# Shaping a minibinder against TsaE

The target was the tRNA threonylcarbamoyladenosine biosynthesis protein TsaE, from Bacillota.

Target sequence: MDIVTQSEQETINLGMVIGSALHSGDVLALHGDLGAGKTHFVQGIARGMGIDANVVSPTFTILNFYEHDIPLQHFDFYRLEEEYELDDLGFDDYITSGVTVIEWSEKFSDRLPDDALHITIKKTSLTGRVFQFQFIGDRWLQVEKEVQKYAISH

Starting binder sequence: QESRRERRRRLYERIYRRLQPAYERAERNLRDSPDDPELPPKYEEKLRIYREIKERLLEALEELR

In silico complex, binder last:
């Protein structure tokens, strides 16, 4: 399923729609180049979850987590060198107890649940983006419904 | 029946107990690094990352008191 956004605000709004439908234990894998809008999208997700915090890129911190009733954990695997570093960080414990968003998950793709939501973000212009969703399994039915509603009205 | 706050506190305590020996291992590796100019910066970056996560875990644990 492909969704088009034409601005940063539309990207944030799409994130908000998705964030409102997420549950504890949900894992999202974000794919896309630098500058694709991943951080703005995660800001939308956080707002949709009711988290009132500024989201910043985890590229150099590896993990940014945002405490809330359902916490948000934002990973970037790019700078990890070895898979055991995920064990050191407690990765498996995080993914069972909050919403987890992972950038560069390709680096250790075997660590993701089989039913993780894969979202690819492609630049089409300075402000335009295409979001490609891969829904696997039944856990994403509510999210898919909300994304479809967004697509009809945009 | 364990409350949501208690589960999160136990989670963060468990992660902290795992991260502390990893941090100490990185300290030893930095101290014992061979004369290779690439190894000390790698361990220094790992220490920075682990220290920041440890500090955030302690802050979260304080908030969950």
């Amino acid at each position: 399923m492909d969704i088009v956004t034409q601005s940063e605000q539309e990207t944030i709004n799409l994130g908000m729609v998705i964030g409102s439908a997420l549950h504890s234990g949900d894992v999202l894998a974000l794919h896309g180049d630098l500058g694709a809008g991943k951080t703005h999208f995660v800001q939308g997700i956080a707002r949709g979850m009711g988290i009132d915090a500024n989201v910043v890129s985890p590229t150099f911190t590896i993990l940014n987590f945002y405490e809330h009733d359902i916490p948000l954990q934002h990973f970037d695997f790019y700078r990890l060198e070895e898979e055991y570093e995920l064990d050191d960080l407690g990765f498996d414990d995080y993914i069972t107890s909050g919403v987890t968003v992972i950038e560069w998950s390709e680096k250790f793709s075997d660590r993701l649940p089989d039913d993780a939501l894969h979202i690819t973000i492609k630049k089409t212009s300075l402000t335009g983006r295409v979001f490609q969703f891969q829904f696997i399994g039944d856990r994403w039915l509510q999210v898919e419904k909300e994304v479809q509603k967004y697509a009809i009205s945009h | 029946q364990e409350s949501r706050r208690e589960r999160r506190r136990r989670l963060y305590e468990r992660i902290y107990r795992r991260l502390q020996p990893a941090y100490e291992r990185a300290e030893r590796n930095l101290r014992d690094s061979p004369d290779d100019p690439e190894l000390p910066p790698k361990y220094e970056e790992k220490l920075r990352i682990y220290r920041e996560i440890k500090e955030r875990l302690l802050e979260a644990l304080e908030e969950l008191r």

Every structure here was computed, and every judgment about binding came from a prediction rather than a measurement.

## The first helix and the target's aspartates

The first step swapped binder arginine 18 to leucine, and the design ranked far worse. Arg18 had rested against target Asp87 and hydrogen-bonded to its backbone. Leucine's side chain cannot make that bond, though the variant could not be placed reliably enough to read its contacts. The starting sequence remained the working design.

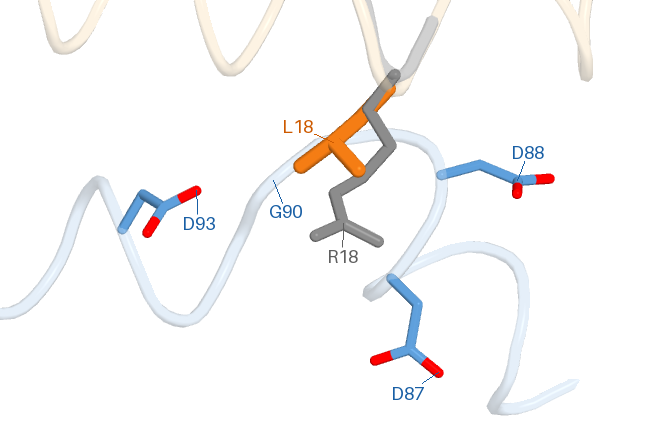
Arginine 18 to leucine, laid onto the earlier pose near target Asp87, Asp88 and Asp93, with the old side chain gray, the new one orange and the target's residues blue. The close-ups each come from a single predicted structure, whose polar contacts are dashed; the description keeps to bonds found in a majority of the models.

Swapping binder isoleucine 15 to glutamine made predicted binding far stronger, and this became the working design. Ile15 had lain against target Asp93 and Tyr94. Gln15 still touched Tyr94 and added a hydrogen bond to the backbone of target Gly90. Its amide probably helped by satisfying a backbone group that a hydrocarbon could only cover.

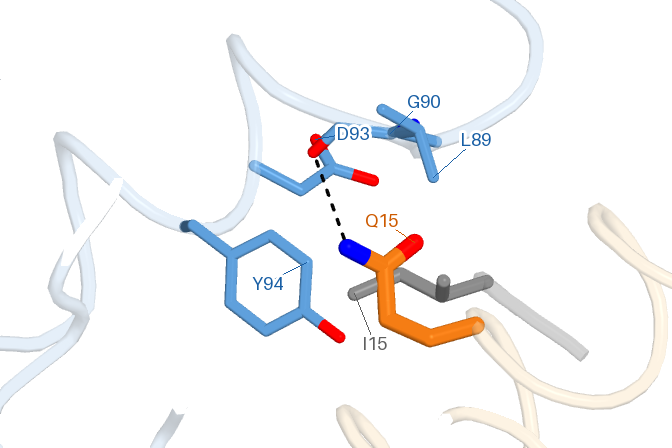
Isoleucine 15 to glutamine, with target Gly90, Asp93 and Tyr94.

Binder arginine 4 to alanine left the ranking about the same and was not kept. Arg4's salt bridge to target Asp69 disappeared, and alanine found no lasting partner, suggesting that this pairing near the helix's start contributed little.

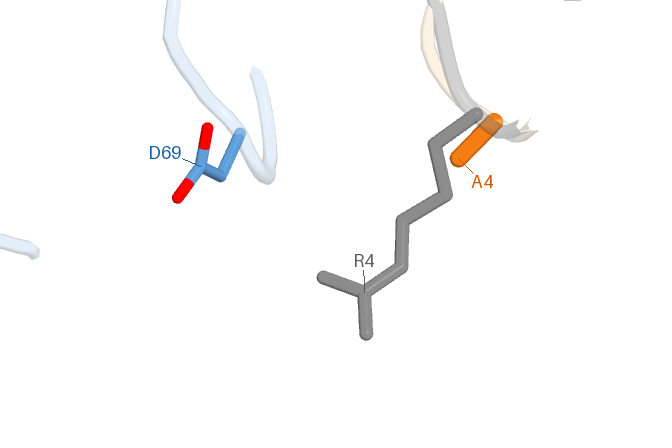
Arginine 4 to alanine, with target Asp69.

With binder arginine 18 swapped to histidine, the design ranked far worse. In the working design, Arg18 lay against target Asp88 and Gly90 and formed a salt bridge with Asp93. The shorter, mostly neutral histidine still touched Gly90 but offered Asp93 only a hydrogen bond. Binder Gln15 also lost its backbone bond, which may have added to the cost.

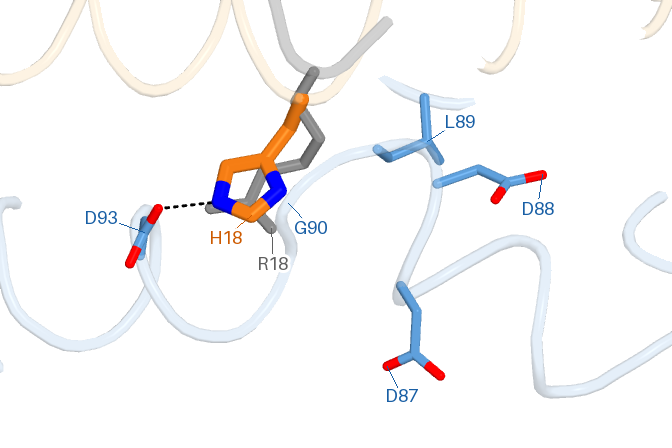
Arginine 18 to histidine, with target Asp88, Gly90 and Asp93.

## The target stretch from Arg79 to Tyr94

On the binder's second helix, lysine 46 to arginine produced no clear change in predicted binding, so lysine stayed. Both residues formed a salt bridge with target Glu85. Arginine also hydrogen-bonded to the backbone of target Arg79, without evident benefit.

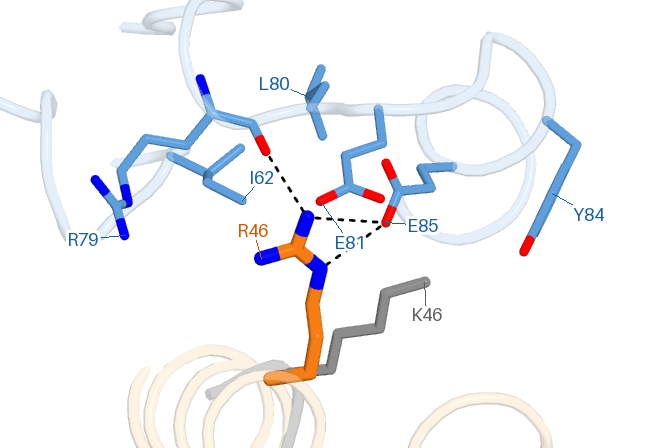
Lysine 46 to arginine, with target Arg79 and Glu85.

The next step, binder glutamine 15 to leucine, ranked far worse. Leucine fitted against target Gly90, Asp93 and Tyr94 but gave up the hydrogen bond to Gly90. As with the original isoleucine, nonpolar contact seemed a poor substitute for that bond.

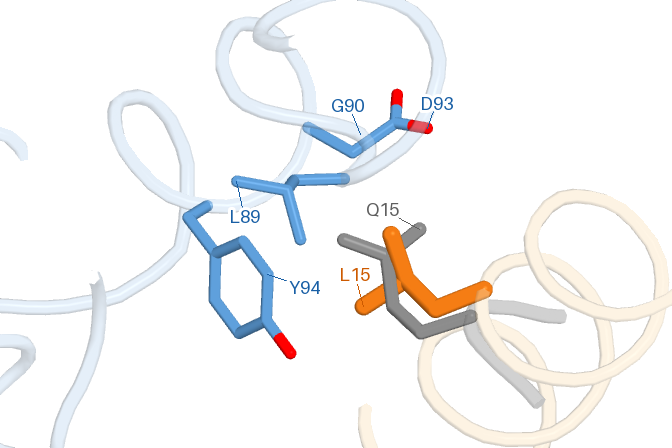
Glutamine 15 to leucine, with target Gly90, Asp93 and Tyr94.

Swapping binder leucine 19 to lysine made predicted binding far weaker. Leu19 had only grazed target Asp88 and Leu89, and the variant gave no dependable model of the complex. Such light contacts did not explain the loss, although a charge here may have disturbed nonpolar packing.

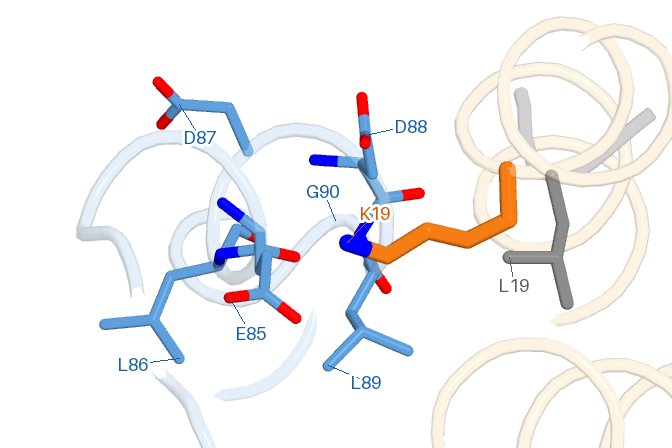
Leucine 19 to lysine, laid onto the earlier pose near target Asp88 and Leu89.

Binder lysine 46 to glutamine ranked better and joined the working design. The salt bridge to target Glu85 gave way to hydrogen bonds with both Tyr84 and Glu85, while binder Lys42 moved from target Glu81 to a salt bridge with Glu82. Since lysine and arginine had ranked alike at position 46, the fit of the hydrogen bonds may have mattered more than charge.

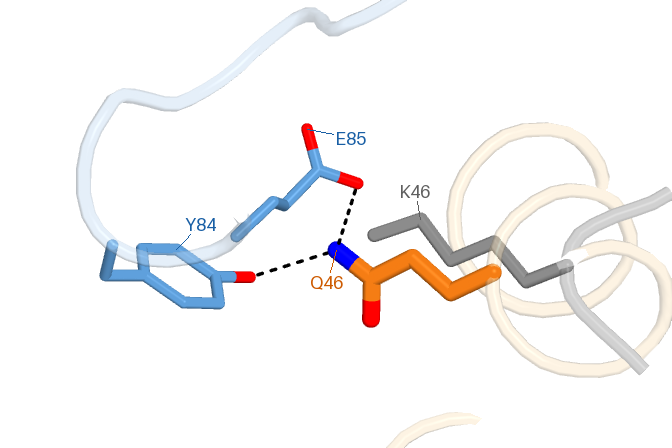
Lysine 46 to glutamine, with target Tyr84 and Glu85.

One step combined binder glutamate 45 to arginine with arginine 56 to glutamine. Predicted binding was stronger, and both swaps were carried forward. Glu45 had paired with target Arg79, whereas Arg45 bonded to that residue's backbone and formed salt bridges with target Glu81 and Glu85. Arg56 had leaned on target Phe65, whereas Gln56 hydrogen-bonded to the backbone of Leu63 and Phe65 in the target's strand. The gain could have come from matching the acidic patch, bonding to the strand, or both, since neither swap was tried alone.

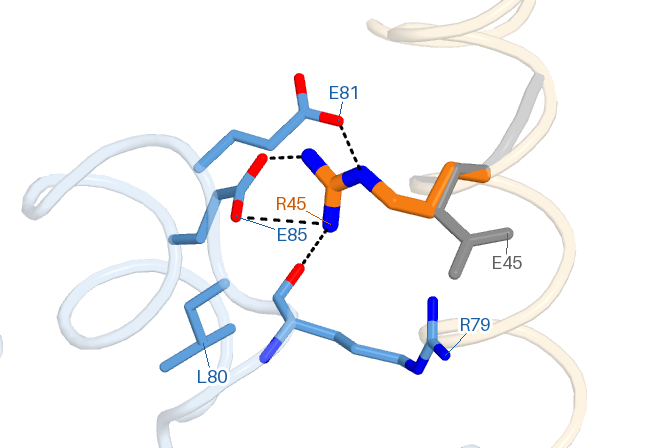
Glutamate 45 to arginine, with target Arg79, Glu81 and Glu85.

When binder arginine 18 was swapped to alanine, the result ranked worse than the new working design. Ala18 only brushed target Asp88, losing the contact with Gly90 and the salt bridge to Asp93. This again suggested that the acidic surroundings suited a long, positive side chain.

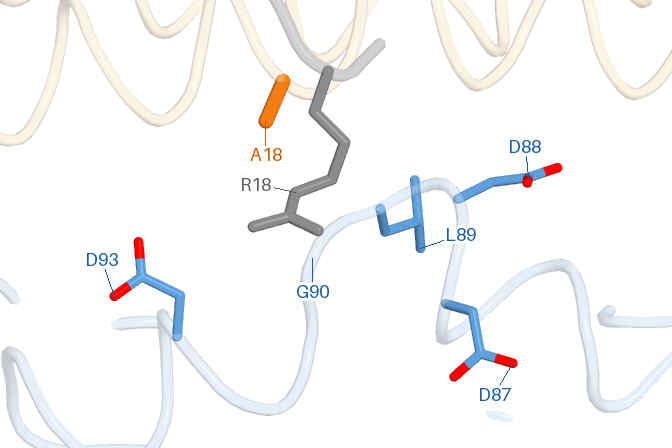
Arginine 18 to alanine, with target Asp88, Gly90 and Asp93.

## Along the face of the second helix

Binder glutamate 52 to aspartate ranked about the same and was set aside. Glu52 had rested on target Thr61, while the shorter aspartate scarcely reached Thr61 or Leu63. That contact apparently carried little weight.

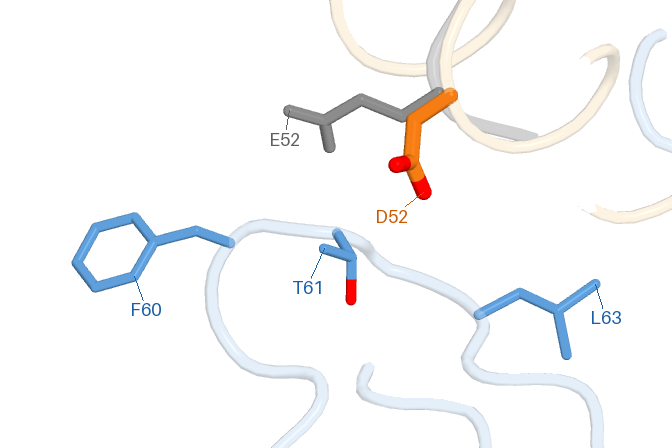
Glutamate 52 to aspartate, with target Thr61 and Leu63.

Swapping binder tyrosine 50 to arginine left predicted binding far weaker. Tyr50 had hydrogen-bonded to target Asp88 and covered both Asp88 and Leu89. Arginine made a salt bridge with Asp88 but lost Leu89, and binder Gln15 lost a bond it had by then formed to Leu89's backbone. A charge pair evidently could not replace a ring that served polar and nonpolar neighbors at once.

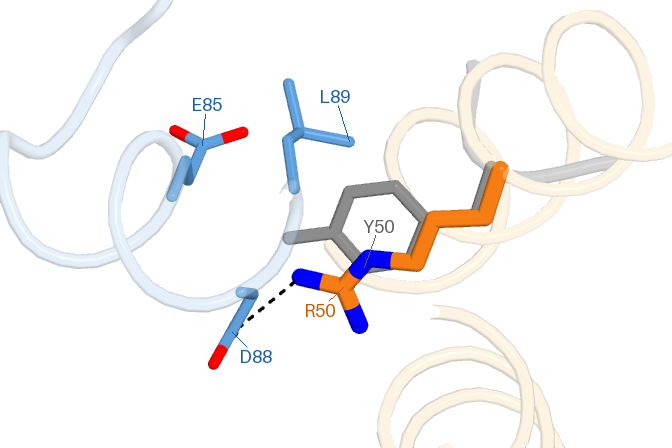
Tyrosine 50 to arginine, with target Asp88 and Leu89.

Binder arginine 4 to proline, together with lysine 42 to glutamate, ranked far worse. Pro4 lost the salt bridge to target Asp69, and Glu42 put a negative charge beside target Glu82, formerly lysine's partner. Because alanine had been tolerated at position 4, repulsion at 42 was a plausible cause, but proline could also have disturbed the first helix.

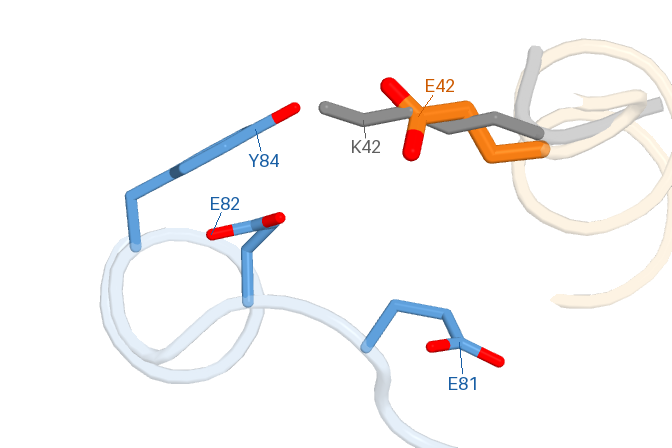
Lysine 42 to glutamate, with target Glu81 and Glu82.

Pairing binder isoleucine 53 to valine with glutamate 59 to alanine left predicted binding essentially unchanged, and neither swap was kept. Valine preserved isoleucine's nonpolar contacts with target Leu63 and Leu89, while position 59 had no consistent target partner before or after.

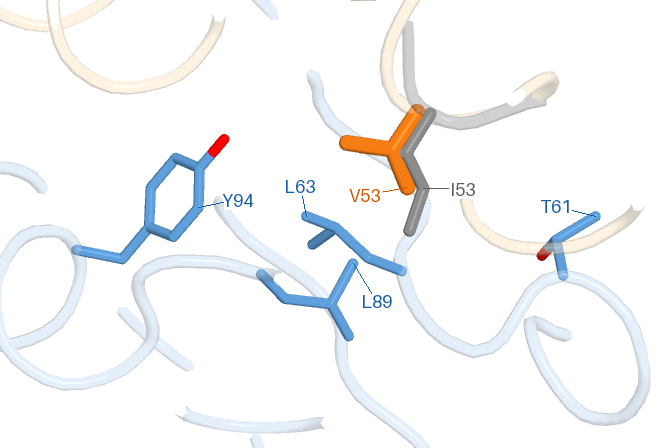
Isoleucine 53 to valine, with target Leu63 and Leu89.

## The middle of the first helix

With binder glutamine 15 swapped to methionine, the design ranked worse. Gln15 had been hydrogen-bonded to the backbone of target Leu89 and Gly90, while methionine simply lay against target Asp93 and Tyr94. Methionine has a similar reach, so glutamine's advantage probably came from its amide.

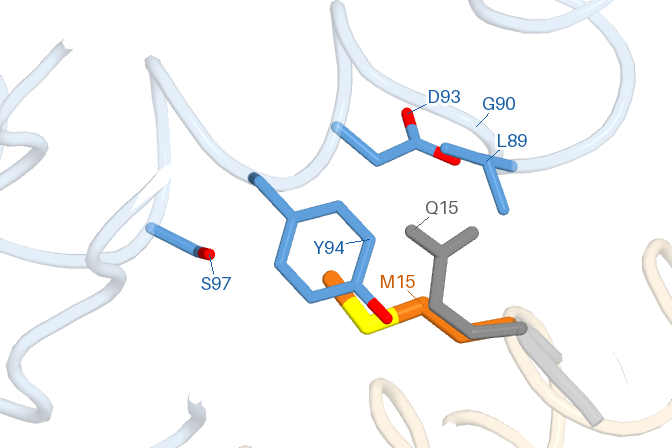
Glutamine 15 to methionine, with target Leu89, Gly90, Asp93 and Tyr94.

Binder proline 21 to alanine ranked about level with the working design and was not adopted. Neither residue made a lasting contact with the target. Alanine usually suits a helix better, but no benefit showed here.

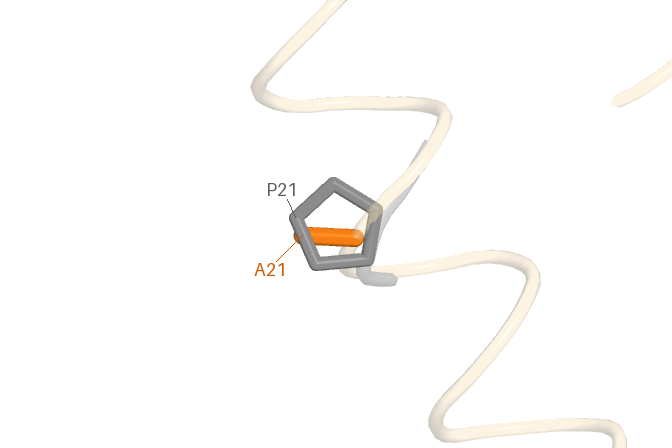
Proline 21 to alanine, with no target residue close enough to be drawn.

## The whole interface

The best design carried four swaps: isoleucine 15 to glutamine, glutamate 45 to arginine, lysine 46 to glutamine and arginine 56 to glutamine. It ranked far better than the start, and its interface was predicted with confidence.

Final binder sequence: QESRRERRRRLYERQYRRLQPAYERAERNLRDSPDDPELPPKYERQLRIYREIKEQLLEALEELR

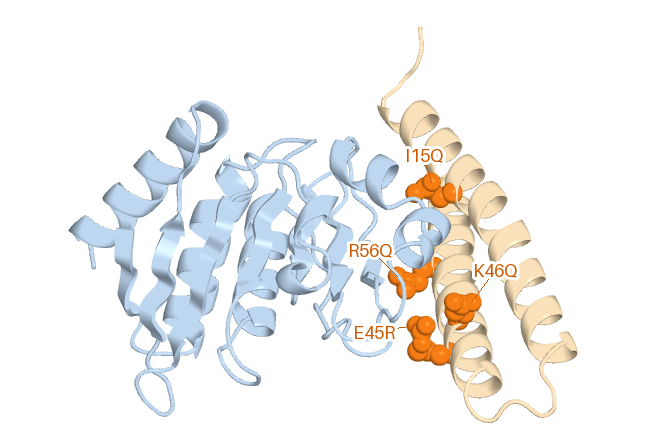
The final complex, with the target pale blue, the binder pale orange and the side chains that differ from the start as orange spheres.

On the binder's first helix, the predictions favored glutamine at 15 to bond with the target backbone at Leu89 and Gly90, arginine at 18 to reach target Asp93, and leucine at 19 beside target Leu89. On the second, they favored a neutral amide at 46 for target Tyr84 and Glu85, and tyrosine at 50 across target Asp88 and Leu89. Binder Arg45, facing the glutamates, and Gln56, facing the strand, were supported only as a pair. Binder positions 21, 52, 53 and 59 tolerated the swaps tried, and position 4 tolerated alanine.

The predictions disfavored nonpolar side chains at binder position 15, shorter and less positive ones at 18, lysine at 19, arginine at 50, and glutamate at 42 combined with proline at 4. Although this target surface was acidic, they did not favor positive charge everywhere: they preferred it where it reached a carboxylate without displacing a well-placed amide or a nonpolar contact.